Variants of a minibinder against a bacterial glyoxalase

The starting design is a 91-residue minibinder that pairs its first strand with a strand of the target, a bacterial glyoxalase, and lays its second helix across the target's sheet.

Target: MSGIVFFKTKELEELKEYYLKKVECKMWMDQGDCCILQNGNFLFGFCTRENVETQGMITFYYNEKGEVDRFYEKFRDTADEKPRDNPKYPIYHFFSKDPEGRIVEFQYFYNL

Starting design: NGPDDLALVMNETDPDGTRFTITITLHVDGRVVLTVVKNGRTEVLDVRAGSWDEFRAAVRRDRRMGRYLRYLEDFNPIHKDIFAAFVREHS

Backbone model:
């Protein structure tokens, strides 16, 4: 079983640059006005439409704690705070926002 | 759901501001399942379709689920290509 989640955007080219270059995702499928990006086993798509949907949160997880720190250094200007342990769950994480304001989380699971 | 089935997930908002989720699951056995979760209720349409256009036609004809067709239209080109690739991979 696999899945793809889709979002509507007005800033497709800016989002592509952000997710491909700064988040280091891969292009999975590109149709010009829609694309699907990949990070590990996660597939997520953006399609150019007039109505923009920015609700929800996109979470990227990593197998190494140092990867979260490495991404924080790339996103210092947009991150809400430095990476921290969550008080409830065994995760080390920080939050940022994509160019349209979607919440993006970068995390490491201690017990995986 | 089987290990090679594929879910296409869309988070939508209707005109009155109510958020809901549409999931279209492509099954290796040829079933295509439309699932809508809204206000804690789940509606399901389970059909056989060999193409995206056949699936859309089935949704259009369904008395209950036809009202969701407009949200599927927003993603027709990309979903059509995904459907075709899925069929080729599992034929």
């Amino acid at each position: 079983m696999s899945g793809i989640v889709f979002f509507k955007t007005k800033e497709l080219e800016e989002l592509k640059e952000y997710y491909l270059k700064k988040v280091e995702c891969k292009m999975w499928m590109d149709q010009g006005d829609c694309c699907i990006l990949q990070n590990g086993n996660f597939l997520f798509g953006f399609c150019t439409r007039e109505n923009v949907e920015t609700q929800g949160m996109i979470t990227f997880y990593y197998n190494e704690k140092g990867e979260v720190d490495r991404f924080y250094e790339k996103f210092r200007d947009t991150a809400d705070e430095k990476p921290r342990d969550n008080p409830k769950y065994p995760i080390y994480h920080f939050f940022s926002k994509d160019p349209e304001g979607r919440i993006v989380e970068f995390q490491y699971f201690y017990n995986l | 759901n089987g290990p090679d089935d594929l879910a296409l997930v869309m988070n939508e908002t209707d005109p009155d501001g109510t958020r809901f989720t549409i999931t279209i699951t492509l099954h290796v056995d040829g079933r295509v399942v439309l699932t809508v979760v809204k206000n804690g209720r789940t509606e399901v349409l389970d059909v056989r379709a060999g193409s995206w256009d056949e699936f859309r036609a089935a949704v259009r004809r369904d008395r209950r689920m036809g009202r969701y067709l407009r949200y599927l239209e927003d993603f027709n080109p990309i979903h059509k290509d995904i459907f075709a690739a899925f069929v080729r991979e599992h034929s």

The binder's strand and preceding loop follow target Met1 to Lys8, while its helix covers a largely nonpolar patch around target Phe6, Met29 and Ile36. Every structure and binding outcome here is computed, not measured. Each trial is compared with the parent sequence, the best design up to that point.

Trial 1. Problem: Binder Pro77, in the second helix, forms a backbone hydrogen bond to target Gln31. What does p.Pro77Asp do? Solution: It brings a predicted gain and is carried forward. Asp77 only grazes target Gln31, so the benefit may come from relieving the helix of a proline.

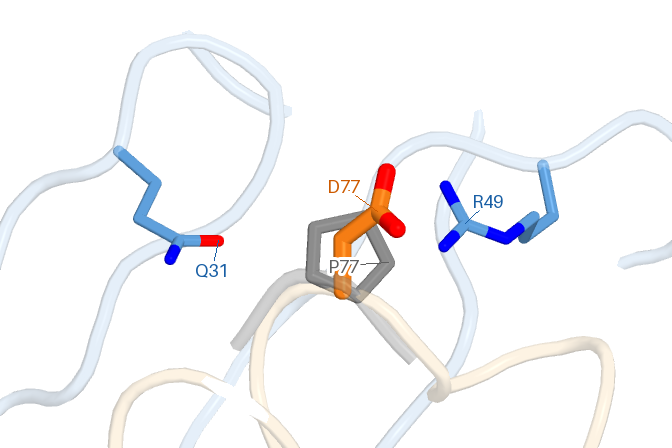
The change p.Pro77Asp near target Gln31 and Arg49, with the old side chain gray, the new one orange and target residues blue. Each close-up shows one of several predicted models, with close polar atoms joined by dashes; the description keeps to bonds found in a majority of the models.

Trial 2. Problem: Binder Val9 pairs its backbone with target Ile4 and Phe6, while helical Ala85 has no lasting target contact. How does p.Val9Ile/p.Ala85Arg fare? Solution: A predicted gain follows, and both changes stay. Ile9 keeps the pairing and rests against target Val5. Arg85 reaches target Trp28 and Met29, hydrogen bonding to the tryptophan's backbone. The wider interface may help, though neither change is tested alone.

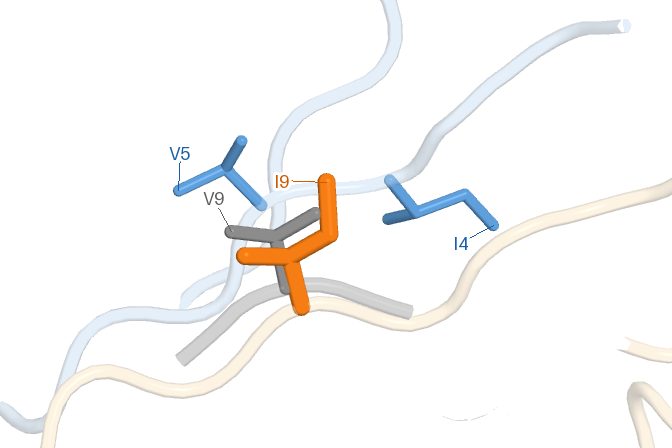
The change p.Val9Ile beside target Ile4 and Val5.

Trial 3. Problem: Binder Asp77 can bond to target Gln31 through its backbone. What comes of p.Asp77Leu? Solution: The prediction is about level, and Asp77 stays. Leucine makes the same backbone bond, suggesting that charge matters little here.

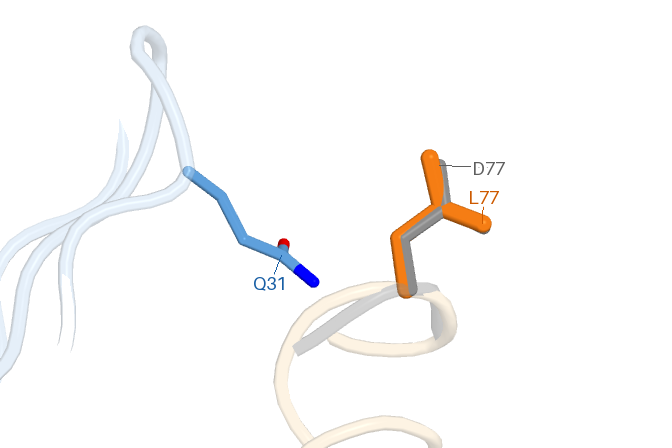
The change p.Asp77Leu beside target Gln31.

Trial 4. Problem: What if p.Asp77Glu lengthens the acidic side chain at this same contact with target Gln31? Solution: There is no clear predicted gain or loss, so the parent sequence stands. The backbone bond persists. Three different replacements perform alike, supporting the idea that removing proline is what counts.

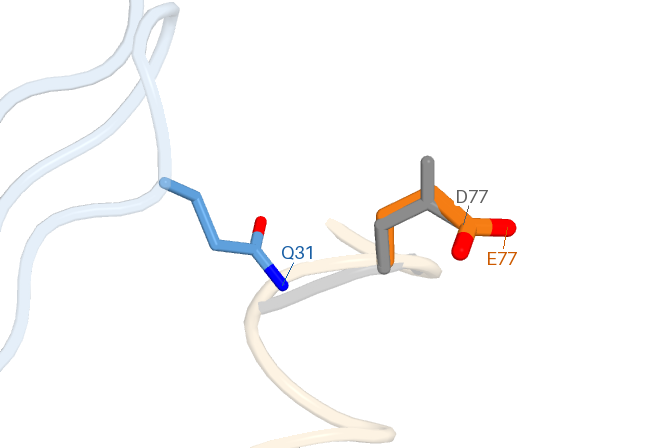
The change p.Asp77Glu beside target Gln31.

Trial 5. Problem: Binder Ala7 pairs with target Ser2 and Ile4, and helical Ile78 nestles among target Phe6, Met29, Gln31, Cys34 and Ile36. What does p.Ala7Gly/p.Ile78Arg do? Solution: It causes a large predicted loss. Gly7 still pairs, but Arg78 meets only target Phe6 and Cys47, and binder Asp74 loses its salt bridge to target Lys8. Charge in a nonpolar pocket and a floppier strand could both contribute.

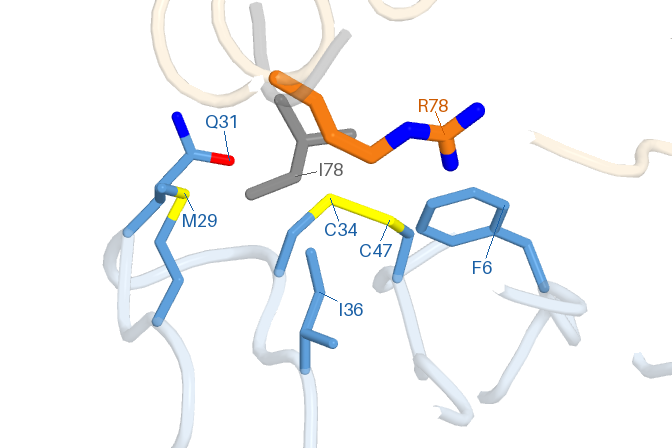
The change p.Ile78Arg with target Phe6, Met29, Gln31, Cys34, Ile36 and Cys47.

Trial 6. Problem: On the binder's helix, Asp81 touches target Met29 and hydrogen bonds to target Gln31. How does p.Asp81Leu compare? Solution: Predicted binding is similar, and Asp81 remains. Leucine lies against both residues, while binder Asp77 and Ile78 lose their backbone bonds to target Gln31. Nonpolar contact may offset the missing hydrogen bonds.

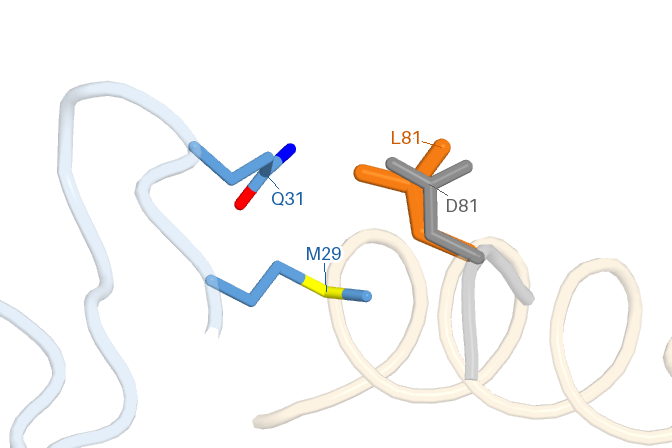
The change p.Asp81Leu beside target Met29 and Gln31.

Trial 7. Problem: Glu12, on the binder's first strand, forms a salt bridge with target Lys8 but lies near the like charge of target Glu53. What follows from p.Glu12Gln? Solution: The result is a predicted loss. Gln12 hydrogen bonds to target Lys8, and binder Asp74 and Phe75 no longer press against that lysine. The salt bridge appears worth more than relief from the repulsion.

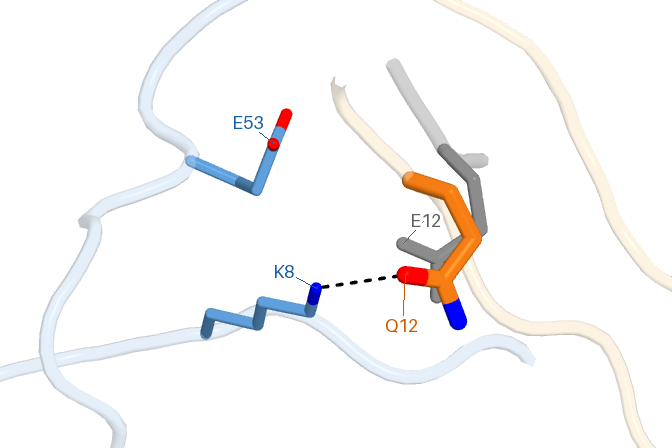
The change p.Glu12Gln with target Lys8 and Glu53.

Trial 8. Problem: Leu6, on the binder's first strand, lies against target Ser2 and Ile4. What is the effect of p.Leu6Ser? Solution: A large predicted loss results. Serine merely brushes target Met1 and Ser2, so this end of the strand probably needs a sizeable nonpolar side chain.

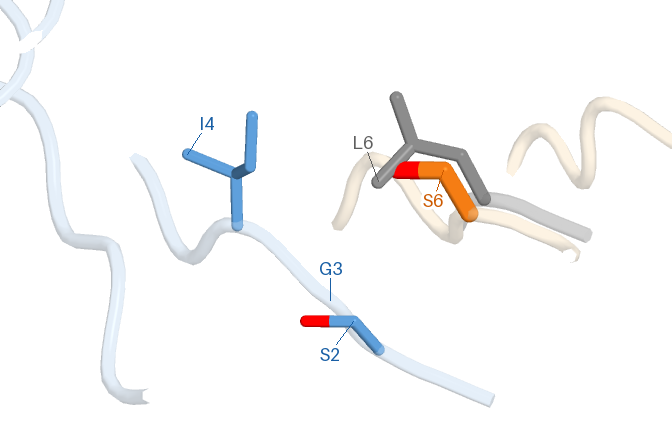
The change p.Leu6Ser beside target Ser2, Gly3 and Ile4.

Trial 9. Problem: Phe75, on the binder's helix, contacts target Phe6, Lys8 and Cys47. What happens when p.Phe75Tyr adds a hydroxyl? Solution: The prediction hardly moves, and Phe75 stays. Tyrosine keeps the contacts with target Phe6 and Cys47 and hydrogen bonds to target Lys8, which loses its salt bridge with binder Asp74. These effects may cancel.

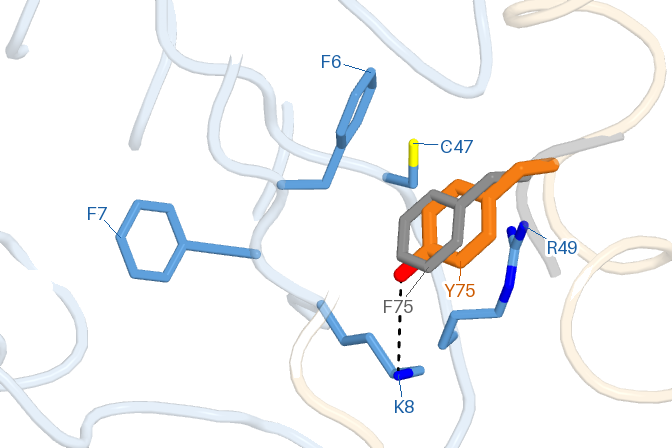
The change p.Phe75Tyr near target Phe6, Lys8 and Cys47.

Trial 10. Problem: Binder Leu6 contacts target Ser2 and Ile4, while Thr25, on the binder's second strand, skims target Met1. How does p.Leu6Pro/p.Thr25Asn fare? Solution: It gives a large predicted loss, and the binder cannot be placed reliably. Proline lacks an amide hydrogen and may distort the pairing strand, though Asn25 could share responsibility.

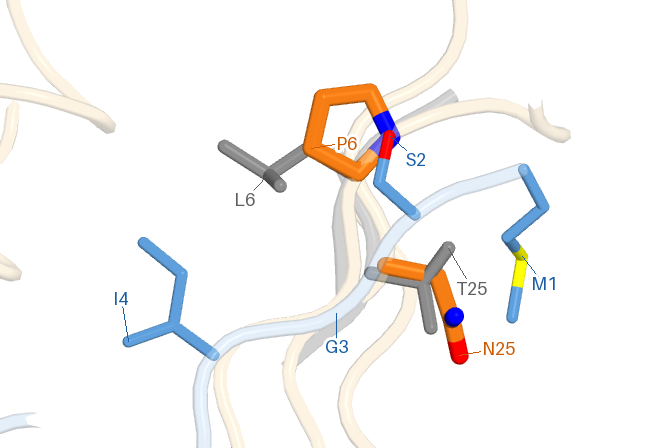
The variant p.Leu6Pro/p.Thr25Asn laid onto the earlier design's pose, beside target Met1 to Ile4.

Trial 11. Problem: Binder Leu6 meets target Ser2 and Ile4, and binder Phe75 meets target Phe6, Lys8 and Cys47. What does p.Leu6Met/p.Phe75Tyr do? Solution: The pair is predicted to be neutral and is not kept. Met6 contacts target Trp28 instead, and Tyr75 behaves as before. Since tyrosine alone is neutral, methionine seems an adequate nonpolar substitute for leucine.

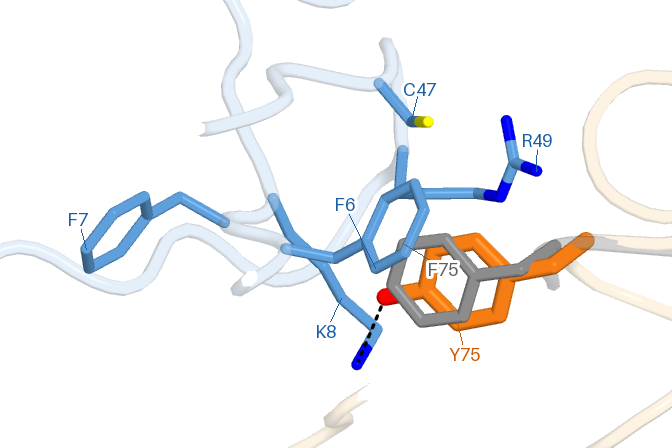
The change p.Phe75Tyr with target Phe6, Phe7, Lys8, Cys47 and Arg49.

Trial 12. Problem: Binder Ile78 occupies the pocket lined by target Phe6, Met29, Gln31, Cys34 and Ile36. What comes of p.Ile78Trp? Solution: The predicted loss is large. No dependable arrangement of the complex emerges, plausibly because tryptophan is too bulky for the pocket.

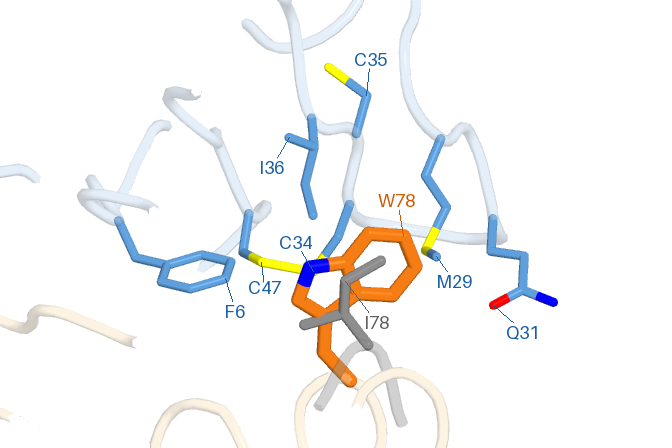
The change p.Ile78Trp near target Phe6, Met29, Gln31, Cys34 and Ile36.

Trial 13. Problem: One helical turn along, binder Ile82 touches target Phe6, Met29 and Ile36. How does p.Ile82Met compare? Solution: It produces a predicted loss. Methionine trades target Phe6 for target Ile4 and Trp28, and binder Arg85 loses its bond to that tryptophan's backbone. The longer side chain may unsettle its neighbours.

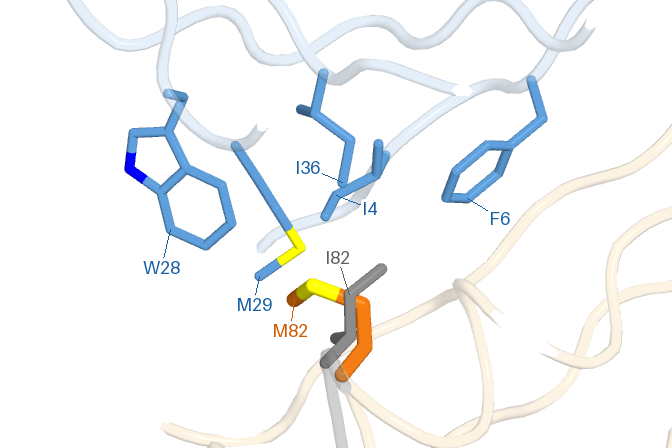
The change p.Ile82Met with target Ile4, Phe6, Trp28, Met29 and Ile36.

Trial 14. Problem: Along the first strand, binder Leu6 covers target Ser2 and Ile4, and binder Leu8 covers target Ile4 and Phe6. What follows from p.Leu6Ser/p.Leu8Trp? Solution: There is a large predicted loss, with no trustworthy placement of the binder. Ser6 alone is already very costly, so the effect of Trp8 is unclear.

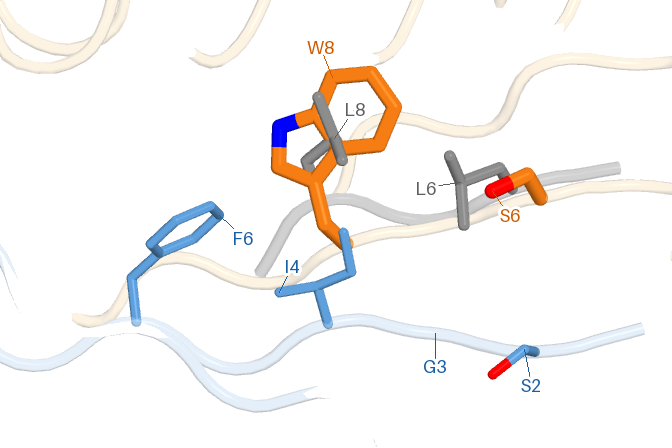
The changes p.Leu6Ser/p.Leu8Trp beside target Ser2, Gly3, Ile4 and Phe6.

Trial 15. Problem: Asn1, in the binder's opening loop, rests on target Met1. What does p.Asn1Ile do? Solution: It leads to a predicted loss. Isoleucine touches the same residue, and the contacts do not explain the result.

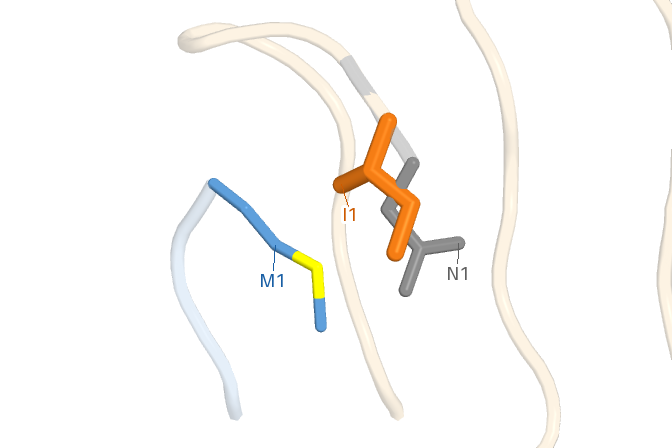
The change p.Asn1Ile beside target Met1.

Trial 16. Problem: Binder Ile78 sits by target Phe6, Met29 and Ile36, and also meets target Gln31 and Cys34. How does p.Ile78Gln fare? Solution: The outcome is a predicted loss. Glutamine retains only target Gln31 and Cys34, probably because its amide is a poor match for the pocket's nonpolar walls.

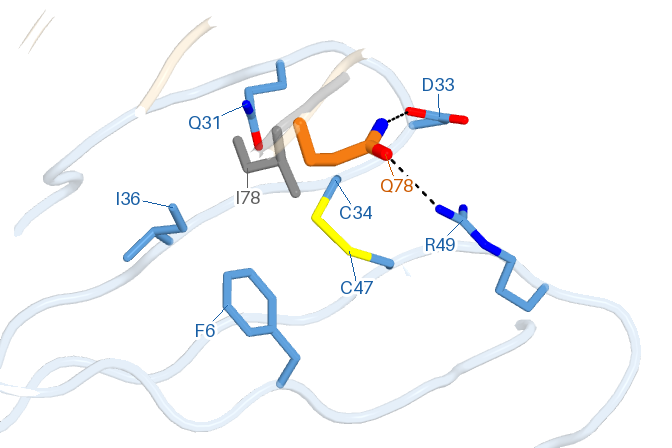
The change p.Ile78Gln near target Phe6, Gln31, Cys34 and Ile36.

Trial 17. Problem: On the binder's first and second strands, Met10 grazes target Phe6 and binder Arg19 grazes target Gln55. What is the effect of p.Met10Tyr/p.Arg19Pro? Solution: Together they give a predicted loss. Tyr10 settles on target Phe6 as binder Phe75 leaves it, Pro19 makes no lasting contact, and binder Asp74 loses its salt bridge. Crowding by tyrosine or strand distortion by proline could be responsible.

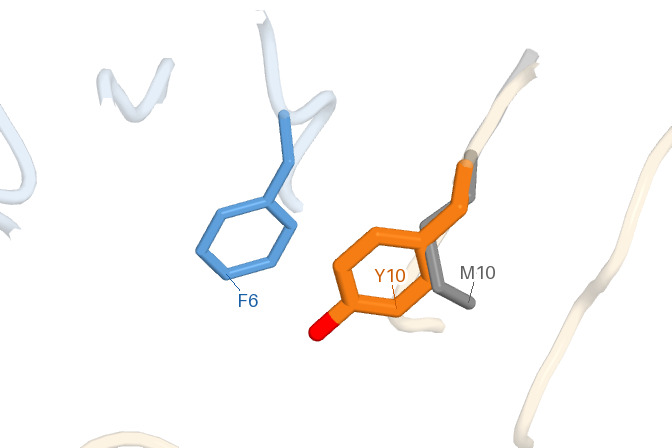
The change p.Met10Tyr beside target Phe6.

Trial 18. Problem: What happens when p.Ile78Asn puts a short amide where the binder's isoleucine meets target Phe6, Met29, Gln31, Cys34 and Ile36? Solution: A predicted loss follows. Asparagine touches only target Gln31 and Cys34, and its hydrogen bond to the former apparently cannot replace the nonpolar packing.

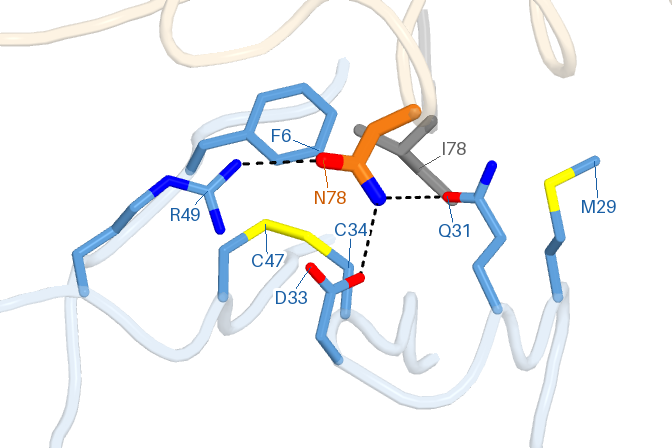
The change p.Ile78Asn near target Phe6, Met29, Gln31 and Cys34.

Trial 19. Problem: Binder Ile82 contacts target Phe6, Met29 and Ile36. What comes of shortening it with p.Ile82Val? Solution: This yields a predicted gain and is kept. Valine lies against target Ile4 and Met29, and binder Asp5 gains contact with target Met1. Given methionine's result, a compact side chain may let the helix sit more comfortably.

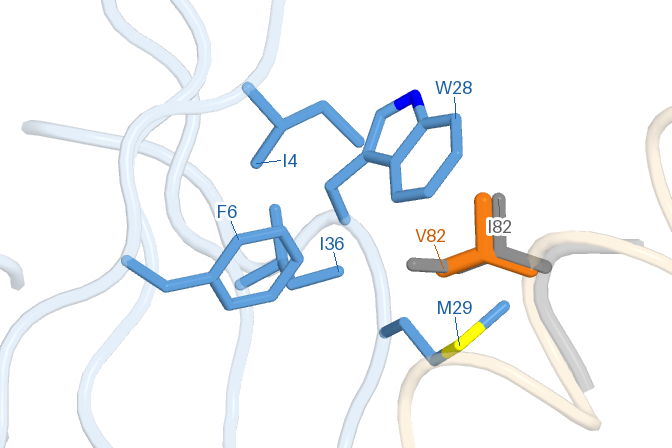
The change p.Ile82Val with target Ile4, Phe6, Trp28, Met29 and Ile36.

The best design overall carries p.Val9Ile/p.Pro77Asp/p.Ile82Val/p.Ala85Arg. It shows a large predicted gain over the start, and its interface is modelled with confidence.

Final design: NGPDDLALIMNETDPDGTRFTITITLHVDGRVVLTVVKNGRTEVLDVRAGSWDEFRAAVRRDRRMGRYLRYLEDFNDIHKDVFARFVREHS

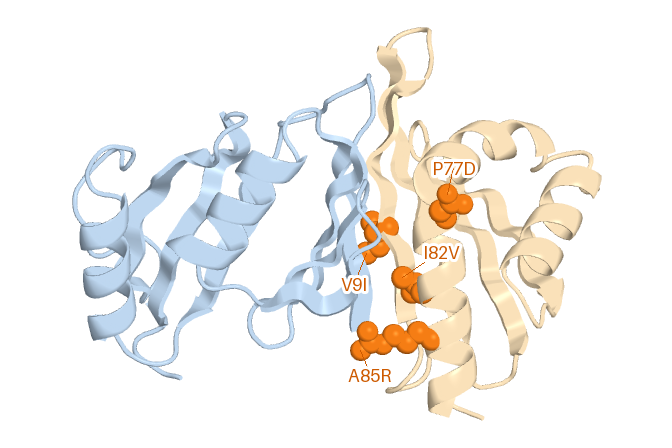
The final complex, with the target pale blue, the binder pale orange and side chains that differ from the start as orange spheres.

Against this target, the predictions favor a binder strand paired through positions 7 and 9, with sizeable nonpolar side chains alongside, as at Leu6 and Leu8, and an acid at position 12 facing target Lys8. On the binder's helix they favor an aromatic ring at 75, isoleucine in the pocket at 78 and compact valine at 82. Ile9 and Arg85 are supported only as a pair, while positions 77 and 81 accept either an acid or leucine. The predictions disfavor serine at binder position 6, polar, charged or oversized residues at 78, methionine at 82, isoleucine at 1 and proline at 77. Prolines in the strands also look risky, although each appears only alongside another change.